# Fitting a nanobody to a surface of mixed chemistry

Hydrophobic side chains gain from being covered, while charges and backbone groups pay for burial unless they find a partner. This site presents all of them close together. It belongs to a Flavobacteriaceae protein containing a peptidase S24/S26A/S26B/S26C domain, and the binder is a nanobody.

Target sequence: MDEIIHYKKKNKLSWNTLAECLPISGDSLRIAFKRNSVDQYYINTIKTHFEISNKIEQKKSSNTKEDNFKGIPSYTTDISNHIKTSFSDVLEIPEFYVNYKPFNDCTAYVNIYGDNMLPKYGNGDRLAIKQIFNLDVLIWGETYLVVTNGNANNLRTFKDVHPHKEFDKIILRATNPNYAGDIIINKTDILSMFIIKGKISHNFI

Starting nanobody: EVQLVESGGGLVQTGDSLRLSCAASGSTSNITIMAWFRQAPGKQRELVARVNFLGLTKYADFAKVRFTISRDTAKQTVYLQMSSLRPEDTAVYYCAVQVGADVYWGQGTQVTVSS

The two are predicted to dock like this:
């Protein structure tokens, strides 16, 4: 209780402001404090909401970013340009979050469609992707999500990446040998690239 | 944690252009969306434009022709090029970014367009 009163005075808060995280009025809270009868749940709620430390039992915060982490966003939208618009704030709302620690450095989970990346990735697989920034250290033969400008036809595609004889170019190739035709692009036309760290596949039962 | 710093606002005349910048710093490797919002006096905050991690853009109807959003991924900076400015574009312009479930906001930069 002393910590809350000190915080209130230091920050010049009203009782109404202090009570906004509670189901009671500021007057009710004031009276309870005056009578030393404040519910311990309300004390804990106020301390948590305003991040008030205990004077005697100051401990390291247990509320790290990892403890409150919802996970990595997963989108069901086809990466070829069908990401749904988010509600109210027009920021995109993911379908759900995946909290799997080995992949919590990833940018997002996205679906892949089609069979052009078989046998590595199948239709409807959900891929954990991580943005890479250094295009001079690509892992040849690995699958990437490649995003390009208009000079390279605005690609948003998963391909295996292979070296080209010209250093400033790369070869994009489908994993599935039934798909013909390499795509040769200039590195300068790449807006972003993402490596795949893992996948979630459905087993049919 | 992400910190956002907007710049490029100011007082301009009708028909002028302005370029707003917003630099993101901190834990920026997993930004999924960078966006511009605006709030005119007495009005609700509204989207101007956004760009996602795939480079896909979306614009409010009033912005589609006159404004262009772009992103420099290496600098983690988002830009808003505004042209043919009108008095109704007068507002505080806010940068916003989404990282996972979290949305971070800048402090805003004032744009004032006089007749």
């Amino acid at each position: 209780m002393d910590e809350i009163i000190h915080y209130k005075k230091k920050n010049k808060l009203s009782w109404n402001t202090l009570a906004e995280c509670l189901p009671i009025s500021g007057d009710s809270l004031r009276i309870a404090f005056k009578r030393n009868s404040v519910d311990q749940y309300y004390i804990n709620t106020i301390k948590t909401h305003f991040e008030i430390s205990n004077k005697i039992e100051q401990k390291k915060s247990s509320n790290t970013k990892e403890d409150n982490f919802k996970g990595i966003p997963s989108y069901t939208t086809d990466i070829s340009n069908h990401i749904k618009t988010s509600f109210s704030d027009v920021l995109e709302i993911p379908e759900f979050y995946v909290n799997y620690k080995p992949f919590n450095d990833c940018t997002a989970y996205v679906n892949i469609y089609g069979d052009n990346m078989l046998p590595k990735y199948g239709n409807g697989d959900r891929l954990a992707i991580k943005q890479i920034f250094n295009l001079d250290v690509l892992i040849w033969g690995e699958t990437y999500l490649v995003v390009t400008n208009g000079n390279a036809n605005n690609l948003r595609t998963f391909k295996d990446v292979h070296p080209h004889k010209e250093f400033d170019k790369i070869i994009l190739r489908a994993t599935n040998p039934n798909y013909a035709g390499d795509i040769i692009i200039n590195k300068t036309d790449i807006l972003s690239m993402f490596i795949i760290k893992g996948k979630i596949s459905h087993n049919f039962i | 944690e992400v910190q956002l710093v907007e710049s490029g606002g100011g007082l301009v005349q009708t028909g002028d252009s302005l370029r707003l910048s917003c630099a993101a710093s901190g834990s920026t490797s997993n930004i999924t969306i960078m966006a511009w919002f605006r709030q005119a006096p007495g009005k609700q905050r509204e989207l101007v434009a956004r760009v996602n991690f795939l480079g896909l853009t979306k614009y409010a109807d009033f912005a589609k022709v006159r404004f262009t959003i772009s992103r420099d991924t290496a600098k983690q900076t988002v830009y808003l090029q505004m042209s043919s400015l009108r008095p109704e574009d007068t507002a505080v312009y806010y940068c916003a970014v989404q990282v996972g479930a979290d949305v971070y906001w800048g402090q805003g930069t004032q744009v004032t367009v006089s007749s």

Every structure and every change in binding here is computed rather than measured. Numbering runs sequentially along each chain, without an antibody scheme.

At the outset, the binder's Phe53, in CDR2, rests on target residues including Tyr75, Val110 and Phe194, and its Arg50 forms a salt bridge with target Glu92. Each design is compared with the reference, the best design so far, beginning with this one.

## Glycine 100 to valine

Does changing glycine 100 to valine, in CDR3, disrupt association with the target? Yes, predicted association is severely disrupted, and the edit is dropped. Gly100 only grazes target Pro73 and Tyr97, and with valine no reliable pose emerges. Branching so near the backbone may crowd the site or restrict the loop.

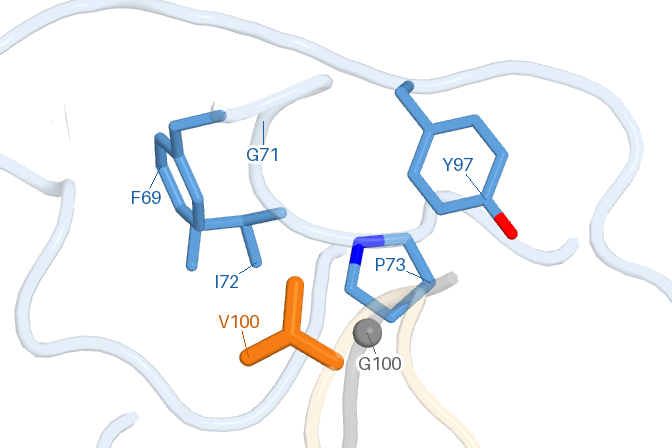
Glycine 100 to valine near target Pro73 and Tyr97, with the old side chain gray, the new one orange and target residues blue. Each close-up shows one of several predicted models, with close polar atoms joined by dashes; the discussion ignores those that don't recur across predictions.

## Isoleucine 33 to valine

Is changing isoleucine 33 to valine, in CDR1, likely to hurt the interaction? No, it should help, and this design becomes the reference. Ile33 hardly reaches target Glu92, whereas Val33 packs against both Leu91 and Glu92 in a shifted pose. Removing one carbon may let the binder settle closer.

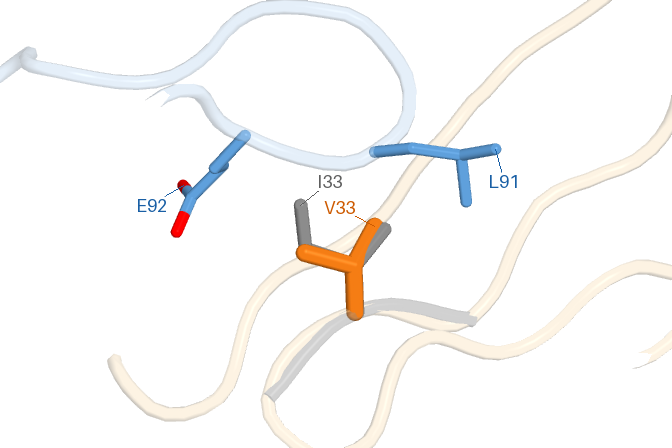
Isoleucine 33 to valine beside target Leu91 and Glu92.

## Leucine 56 to glutamate

Does changing leucine 56 to glutamate, in CDR2, make a better binder? No, the prediction is a far worse one, so leucine stays. Both residues lie against target Arg156, but the opposite charges form no salt bridge. The binder moves, losing Asn30's hydrogen bond to the target's Thr107 backbone and Thr73's contact with target Phe133. The local contacts do not explain so large a penalty.

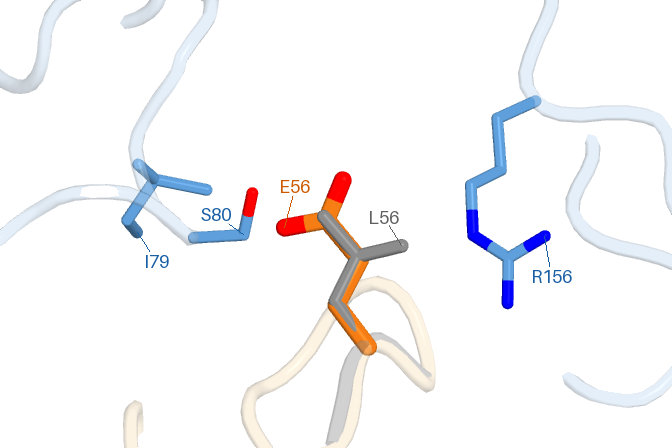
Leucine 56 to glutamate near target Ile79, Ser80 and Arg156.

## Arginine 50 to tyrosine, glycine 100 to leucine, valine 103 to tryptophan

Does combining arginine 50 to tyrosine, glycine 100 to leucine and valine 103 to tryptophan disrupt association? Yes, severely in the prediction, and none is kept. In the reference, CDR2's Arg50 hydrogen-bonds to the target's Ser88 backbone, while in CDR3 Gly100 skims target Pro73 and Val103 rests on target Leu91. The new design has no dependable pose. Crowding or a lost polar contact could be responsible, but no single edit can be blamed.

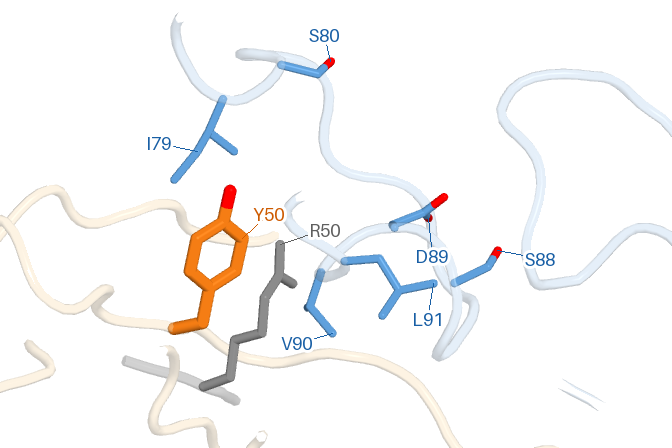
Arginine 50 to tyrosine near target Ser88, Asp89 and Val90.

## Asparagine 52 to glutamine

Would changing asparagine 52 to glutamine, in CDR2, hurt the interaction? Yes, it likely hurts a great deal, and asparagine stays. Asn52 packs against target Glu92 and hydrogen-bonds to it. Gln52 lies on target Ile79 instead, and the displaced binder loses Asn30's bond to the Thr107 backbone, although Val103 gains target Val90. The amide is the same, so its longer reach is the probable fault.

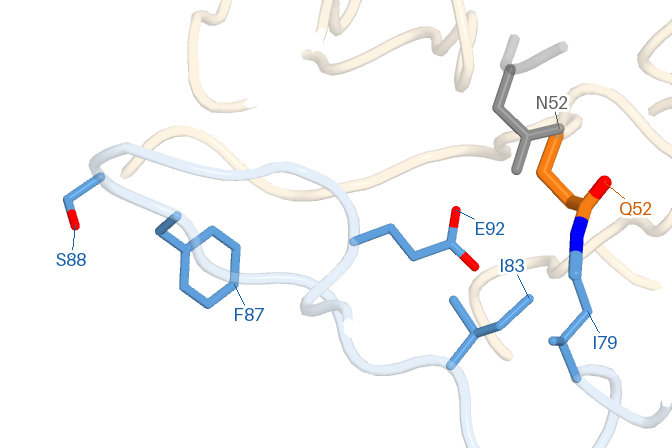
Asparagine 52 to glutamine with target Ile79 and Glu92.

## Valine 33 to threonine

Is the binder better for changing valine 33 to threonine? No, it is predicted to be about the same, and valine is retained. The similarly shaped threonine still packs on target Leu91 and trades packing on Glu92 for a hydrogen bond. The pose shifts, and binder Thr73 leaves target Phe133. The new bond may merely repay the cost of taking a hydroxyl out of water.

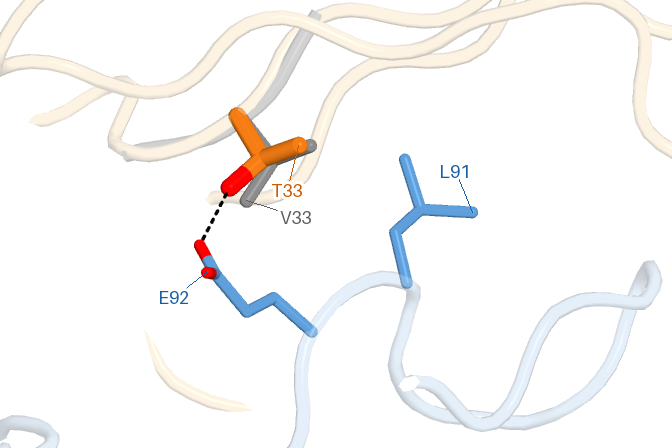
Valine 33 to threonine beside target Leu91 and Glu92.

## Asparagine 30 to glycine

Does changing asparagine 30 to glycine, in CDR1, disrupt association? No, computed association is essentially unaffected, and the reference stands. Asn30 hydrogen-bonds to the target's Asp105 backbone and to Thr107, while glycine only brushes Thr107. As the pose adjusts, the backbone of binder Ser29 bonds to Thr107 and binder Thr73 meets target Ser192, which may compensate.

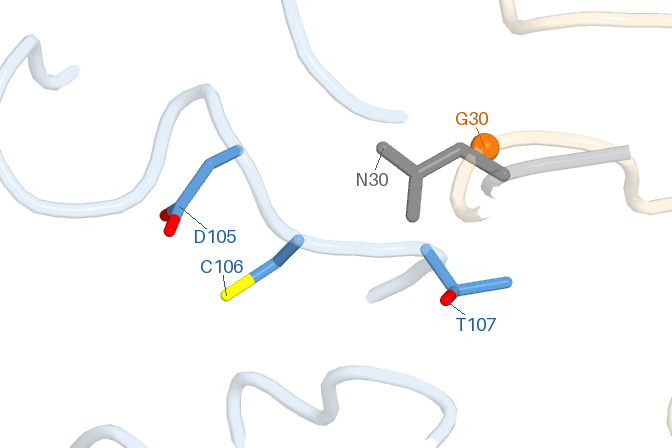
Asparagine 30 to glycine near target Asp105, Cys106 and Thr107.

## Threonine 32 to leucine, glycine 55 to phenylalanine, glycine 100 to arginine

Are threonine 32 to leucine, glycine 55 to phenylalanine and glycine 100 to arginine together likely to hurt the interaction? No, they should help, and all three enter the reference. In CDR1, Leu32 lies on target Thr107 as threonine does. In CDR2, Gly55 scarcely meets target Arg156, but Phe55 covers the hydrophobic Val147 and Leu191. Arg100 reaches target Phe69 and Ile72 and bonds to the Asn104 backbone.

The pose shifts, costing contacts that include Asn52's hydrogen bond to target Glu92 and Phe53's packing on target Val110. Filling space beside the former glycines plausibly outweighs these losses, though the credit cannot be divided.

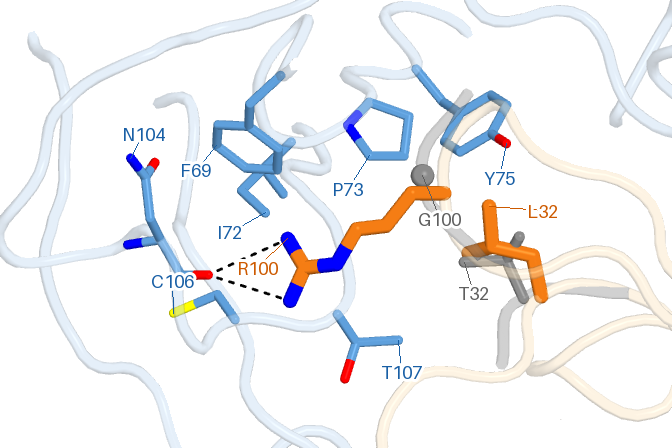
Glycine 100 to arginine and threonine 32 to leucine near target Phe69, Ile72, Asn104 and Thr107.

## Asparagine 30 to glycine, alongside Leu32

Does changing asparagine 30 to glycine improve this reference? No, predicted binding is much the same, so asparagine remains. Its bonds to target Thr107 vanish, and glycine makes no lasting contact. Binder Ser29 again steps in through its backbone, Asn52 regains its bond to target Glu92, and binder Gln76 meets target Phe133. Asn30's bonds appear replaceable.

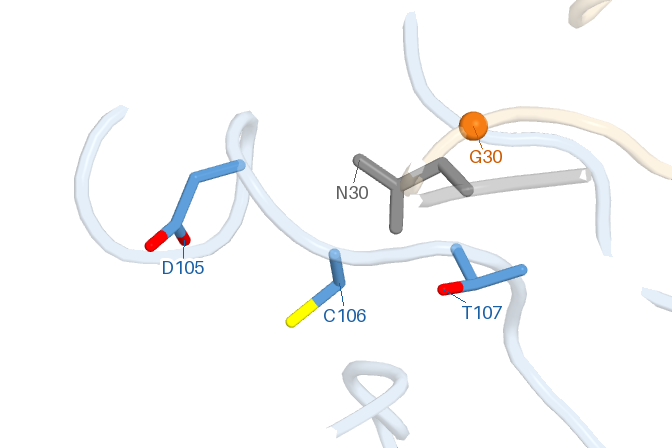
Asparagine 30 to glycine beside target Asp105 and Thr107.

## Leucine 32 to lysine

Does changing leucine 32 to lysine disrupt association? Yes, modelled association is badly disrupted, and leucine stays. Lysine keeps the packing on target Thr107, bonds to its backbone and adds Pro73. In the altered pose, binder Leu54 gains target Phe194, but Asn30 loses its hold on Thr107. Since Asn30 seems dispensable, the likelier cost is partly burying a charge with no acidic partner.

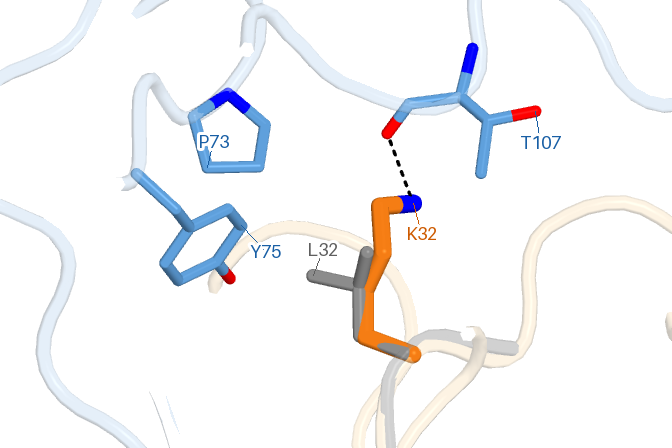
Leucine 32 to lysine near target Pro73, Tyr75 and Thr107.

## Leucine 56 to threonine

Is changing leucine 56 to threonine likely to hurt the interaction? No, it probably stays about the same, and the edit is not kept. Threonine gives up leucine's packing on target Arg156 and finds no steady replacement. A shift brings binder Leu32 onto target Tyr75 and Phe53 onto Val110, while Arg100 bonds to the Cys106 backbone. Either these gains compensate or Leu56 contributes little.

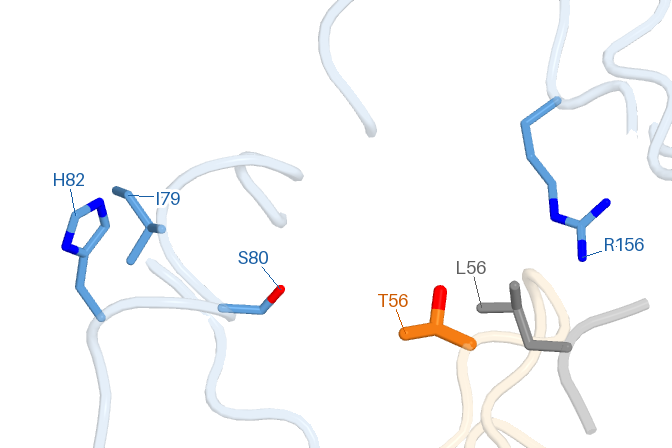
Leucine 56 to threonine near target Ile79, Ser80 and Arg156.

## Serine 29 to aspartate, leucine 56 to glutamate, threonine 57 to isoleucine

Do serine 29 to aspartate, leucine 56 to glutamate and threonine 57 to isoleucine make a better binder? No, the prediction is little different, and the reference holds. Position 29 only skims target Thr107, Gln131 and Phe133 either way, position 57 has no steady contact, and Glu56 loosens the packing on Arg156. The binder shifts, and its Glu1 pairs with target Lys65, Arg50 meets Ile83 and Phe53 meets Ile79. Glutamate's earlier penalty therefore seems to depend on context.

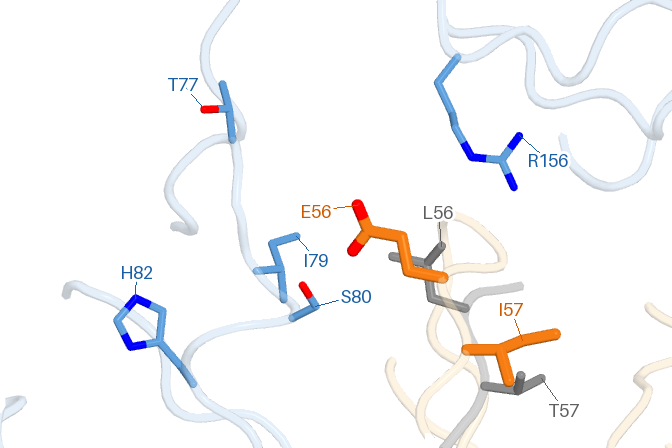
Leucine 56 to glutamate and threonine 57 to isoleucine near target Ile79, Ser80 and Arg156.

## Arginine 100 to tyrosine

Does changing arginine 100 to tyrosine disrupt association? No, predicted association is promoted, and this design becomes the reference. Tyrosine keeps target Phe69 and Ile72, adds Pro73 and Thr107, and bonds to the backbone of Cys106 in place of Asn104. Binder Phe53 also recovers target Val110. A flat ring with a polar tip seems to suit a hydrophobic patch edged by backbone groups.

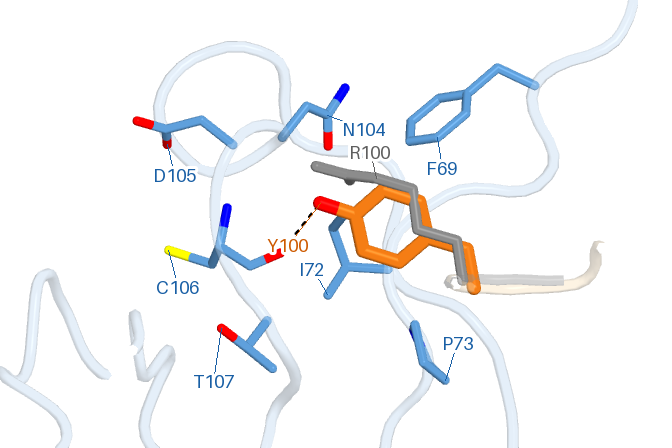
Arginine 100 to tyrosine among target Phe69, Ile72, Pro73, Cys106 and Thr107.

## Leucine 56 to phenylalanine

Would changing leucine 56 to phenylalanine hurt the interaction? No, it is expected to stay about level, and leucine is retained. Leu56 now only grazes target Ser80 and Arg156, while the ring packs against both and Ile79. The extra contact brings no clear gain, perhaps because it lies at the interface's rim.

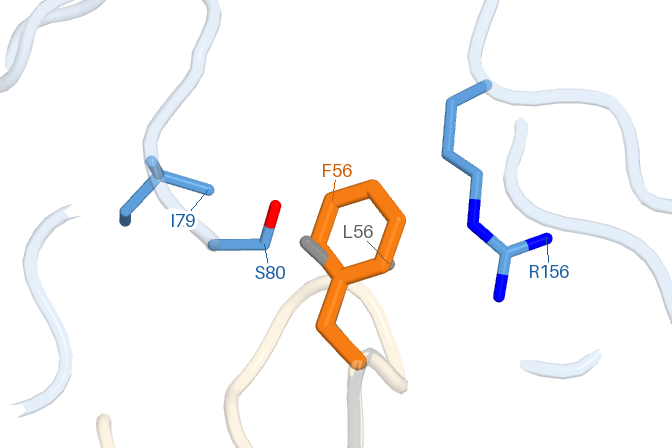
Leucine 56 to phenylalanine beside target Ile79, Ser80 and Arg156.

## Phenylalanine 53 to aspartate

Does changing phenylalanine 53 to aspartate make a better binder? No, a far worse one by prediction, so phenylalanine stays. Its ring sits among target Tyr75, Ile79, Ala108, Val110 and Phe194, and its backbone bonds to Ser192. With aspartate, no credible pose is found. A short, charged side chain presumably leaves this hydrophobic pocket unfilled and is costly to bury.

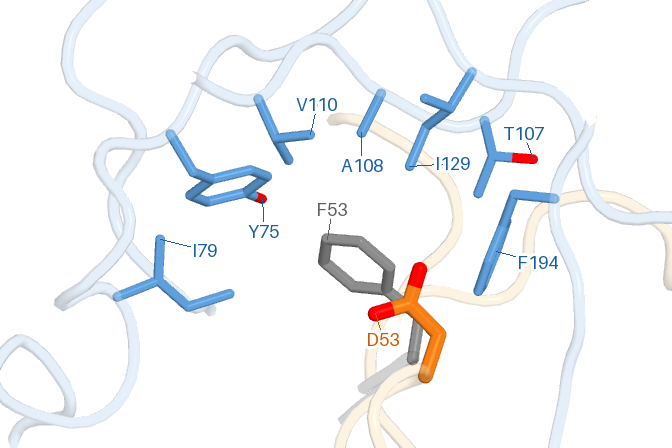
Phenylalanine 53 to aspartate among target Tyr75, Ile79, Val110 and Phe194.

## Leucine 32 to threonine, phenylalanine 55 to glutamate, tyrosine 100 to glycine

Does combining leucine 32 to threonine, phenylalanine 55 to glutamate and tyrosine 100 to glycine disrupt association? Yes, computed association suffers greatly, and all three are discarded. Thr32 loosens its contact with target Pro73 and Thr107, and Gly100 gives up the ring's packing and hydrogen bond. Glu55 gains a backbone bond to target Arg156 but sets a charge against Val147 and Leu191. The shifted Phe53 loses its bond to target Ser192. Any of these could contribute.

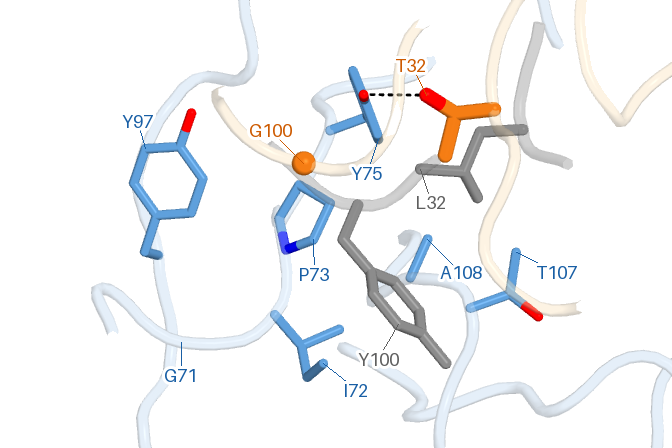
Tyrosine 100 to glycine and leucine 32 to threonine near target Ile72, Pro73 and Thr107.

## Asparagine 30 to serine, leucine 54 to tryptophan, alanine 101 to valine

Are asparagine 30 to serine, leucine 54 to tryptophan and alanine 101 to valine likely to hurt the interaction? Yes, they likely hurt badly, and none is kept. Ser30 loses asparagine's hydrogen bonds, while Val101 rests on target Tyr97 as alanine does. Trp54 keeps its backbone bond to target Arg156 but leaves Ile79 to pack on Thr77, Leu145 and Arg156. Binder Phe53 loses its bond to Ser192, and Tyr100 lifts off Thr107. Tryptophan's bulk may drive this displacement, but it is not tested alone.

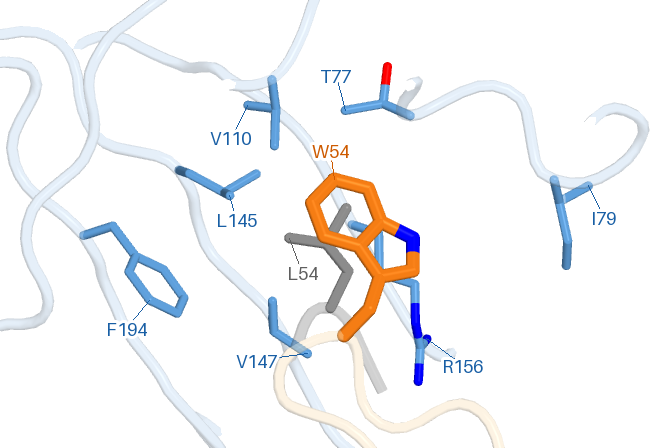
Leucine 54 to tryptophan near target Thr77, Ile79, Leu145 and Arg156.

## Tyrosine 100 to asparagine

Does changing tyrosine 100 to asparagine improve the binder? No, it is predicted to be far worse, and tyrosine stays. Asparagine only brushes target Phe69, Ile72 and Pro73 and makes no bond to Cys106. The pose shifts, and binder Phe53 loses target Val110 and Ser192. Polarity without reach appears insufficient here.

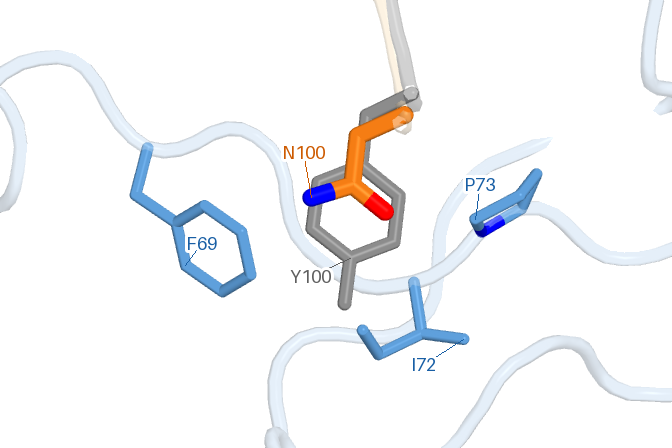
Tyrosine 100 to asparagine near target Phe69, Ile72 and Pro73.

## What this target wants from a binder

The best design carries threonine 32 to leucine, isoleucine 33 to valine, glycine 55 to phenylalanine and glycine 100 to tyrosine. It is predicted to bind far better than the start, with a confidently modelled interface.

Final nanobody: EVQLVESGGGLVQTGDSLRLSCAASGSTSNILVMAWFRQAPGKQRELVARVNFLFLTKYADFAKVRFTISRDTAKQTVYLQMSSLRPEDTAVYYCAVQVYADVYWGQGTQVTVSS

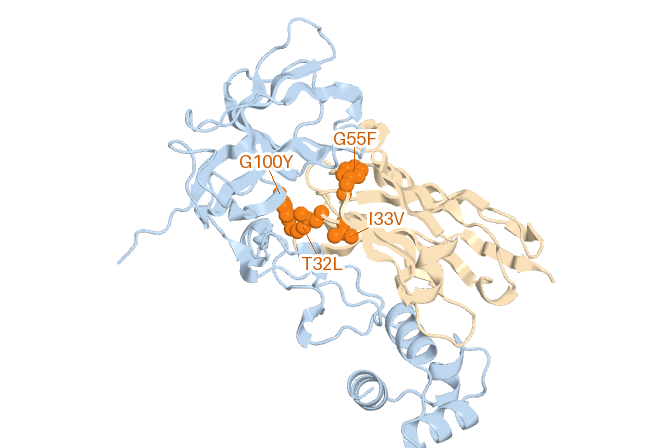
The final complex, with the target pale blue, the binder pale orange and side chains that differ from the start as orange spheres.

The predictions favor aromatic anchors on the binder. Phe53 fills the pocket around target Tyr75, Val110 and Phe194. Tyr100 covers target Phe69, Ile72 and Pro73 while bonding to backbone, a task that seems to need both length and a polar tip. Phe55 covers target Val147 and Leu191, though its separate contribution is unknown.

Around these, they favor a close fit: valine or threonine at binder position 33 and asparagine at 52, both beside target Glu92, and leucine rather than lysine at 32. Binder Arg50 pairs with Glu92, and Phe37 and Val103 pack on target Val90. Positions 30 and 56 are more forgiving, although glutamate at 56 is risky.

The predictions argue against aspartate at 53, glutamine at 52, and valine or asparagine at 100, and they give no reliable reward for an extra hydrogen bond or more contact at the rim.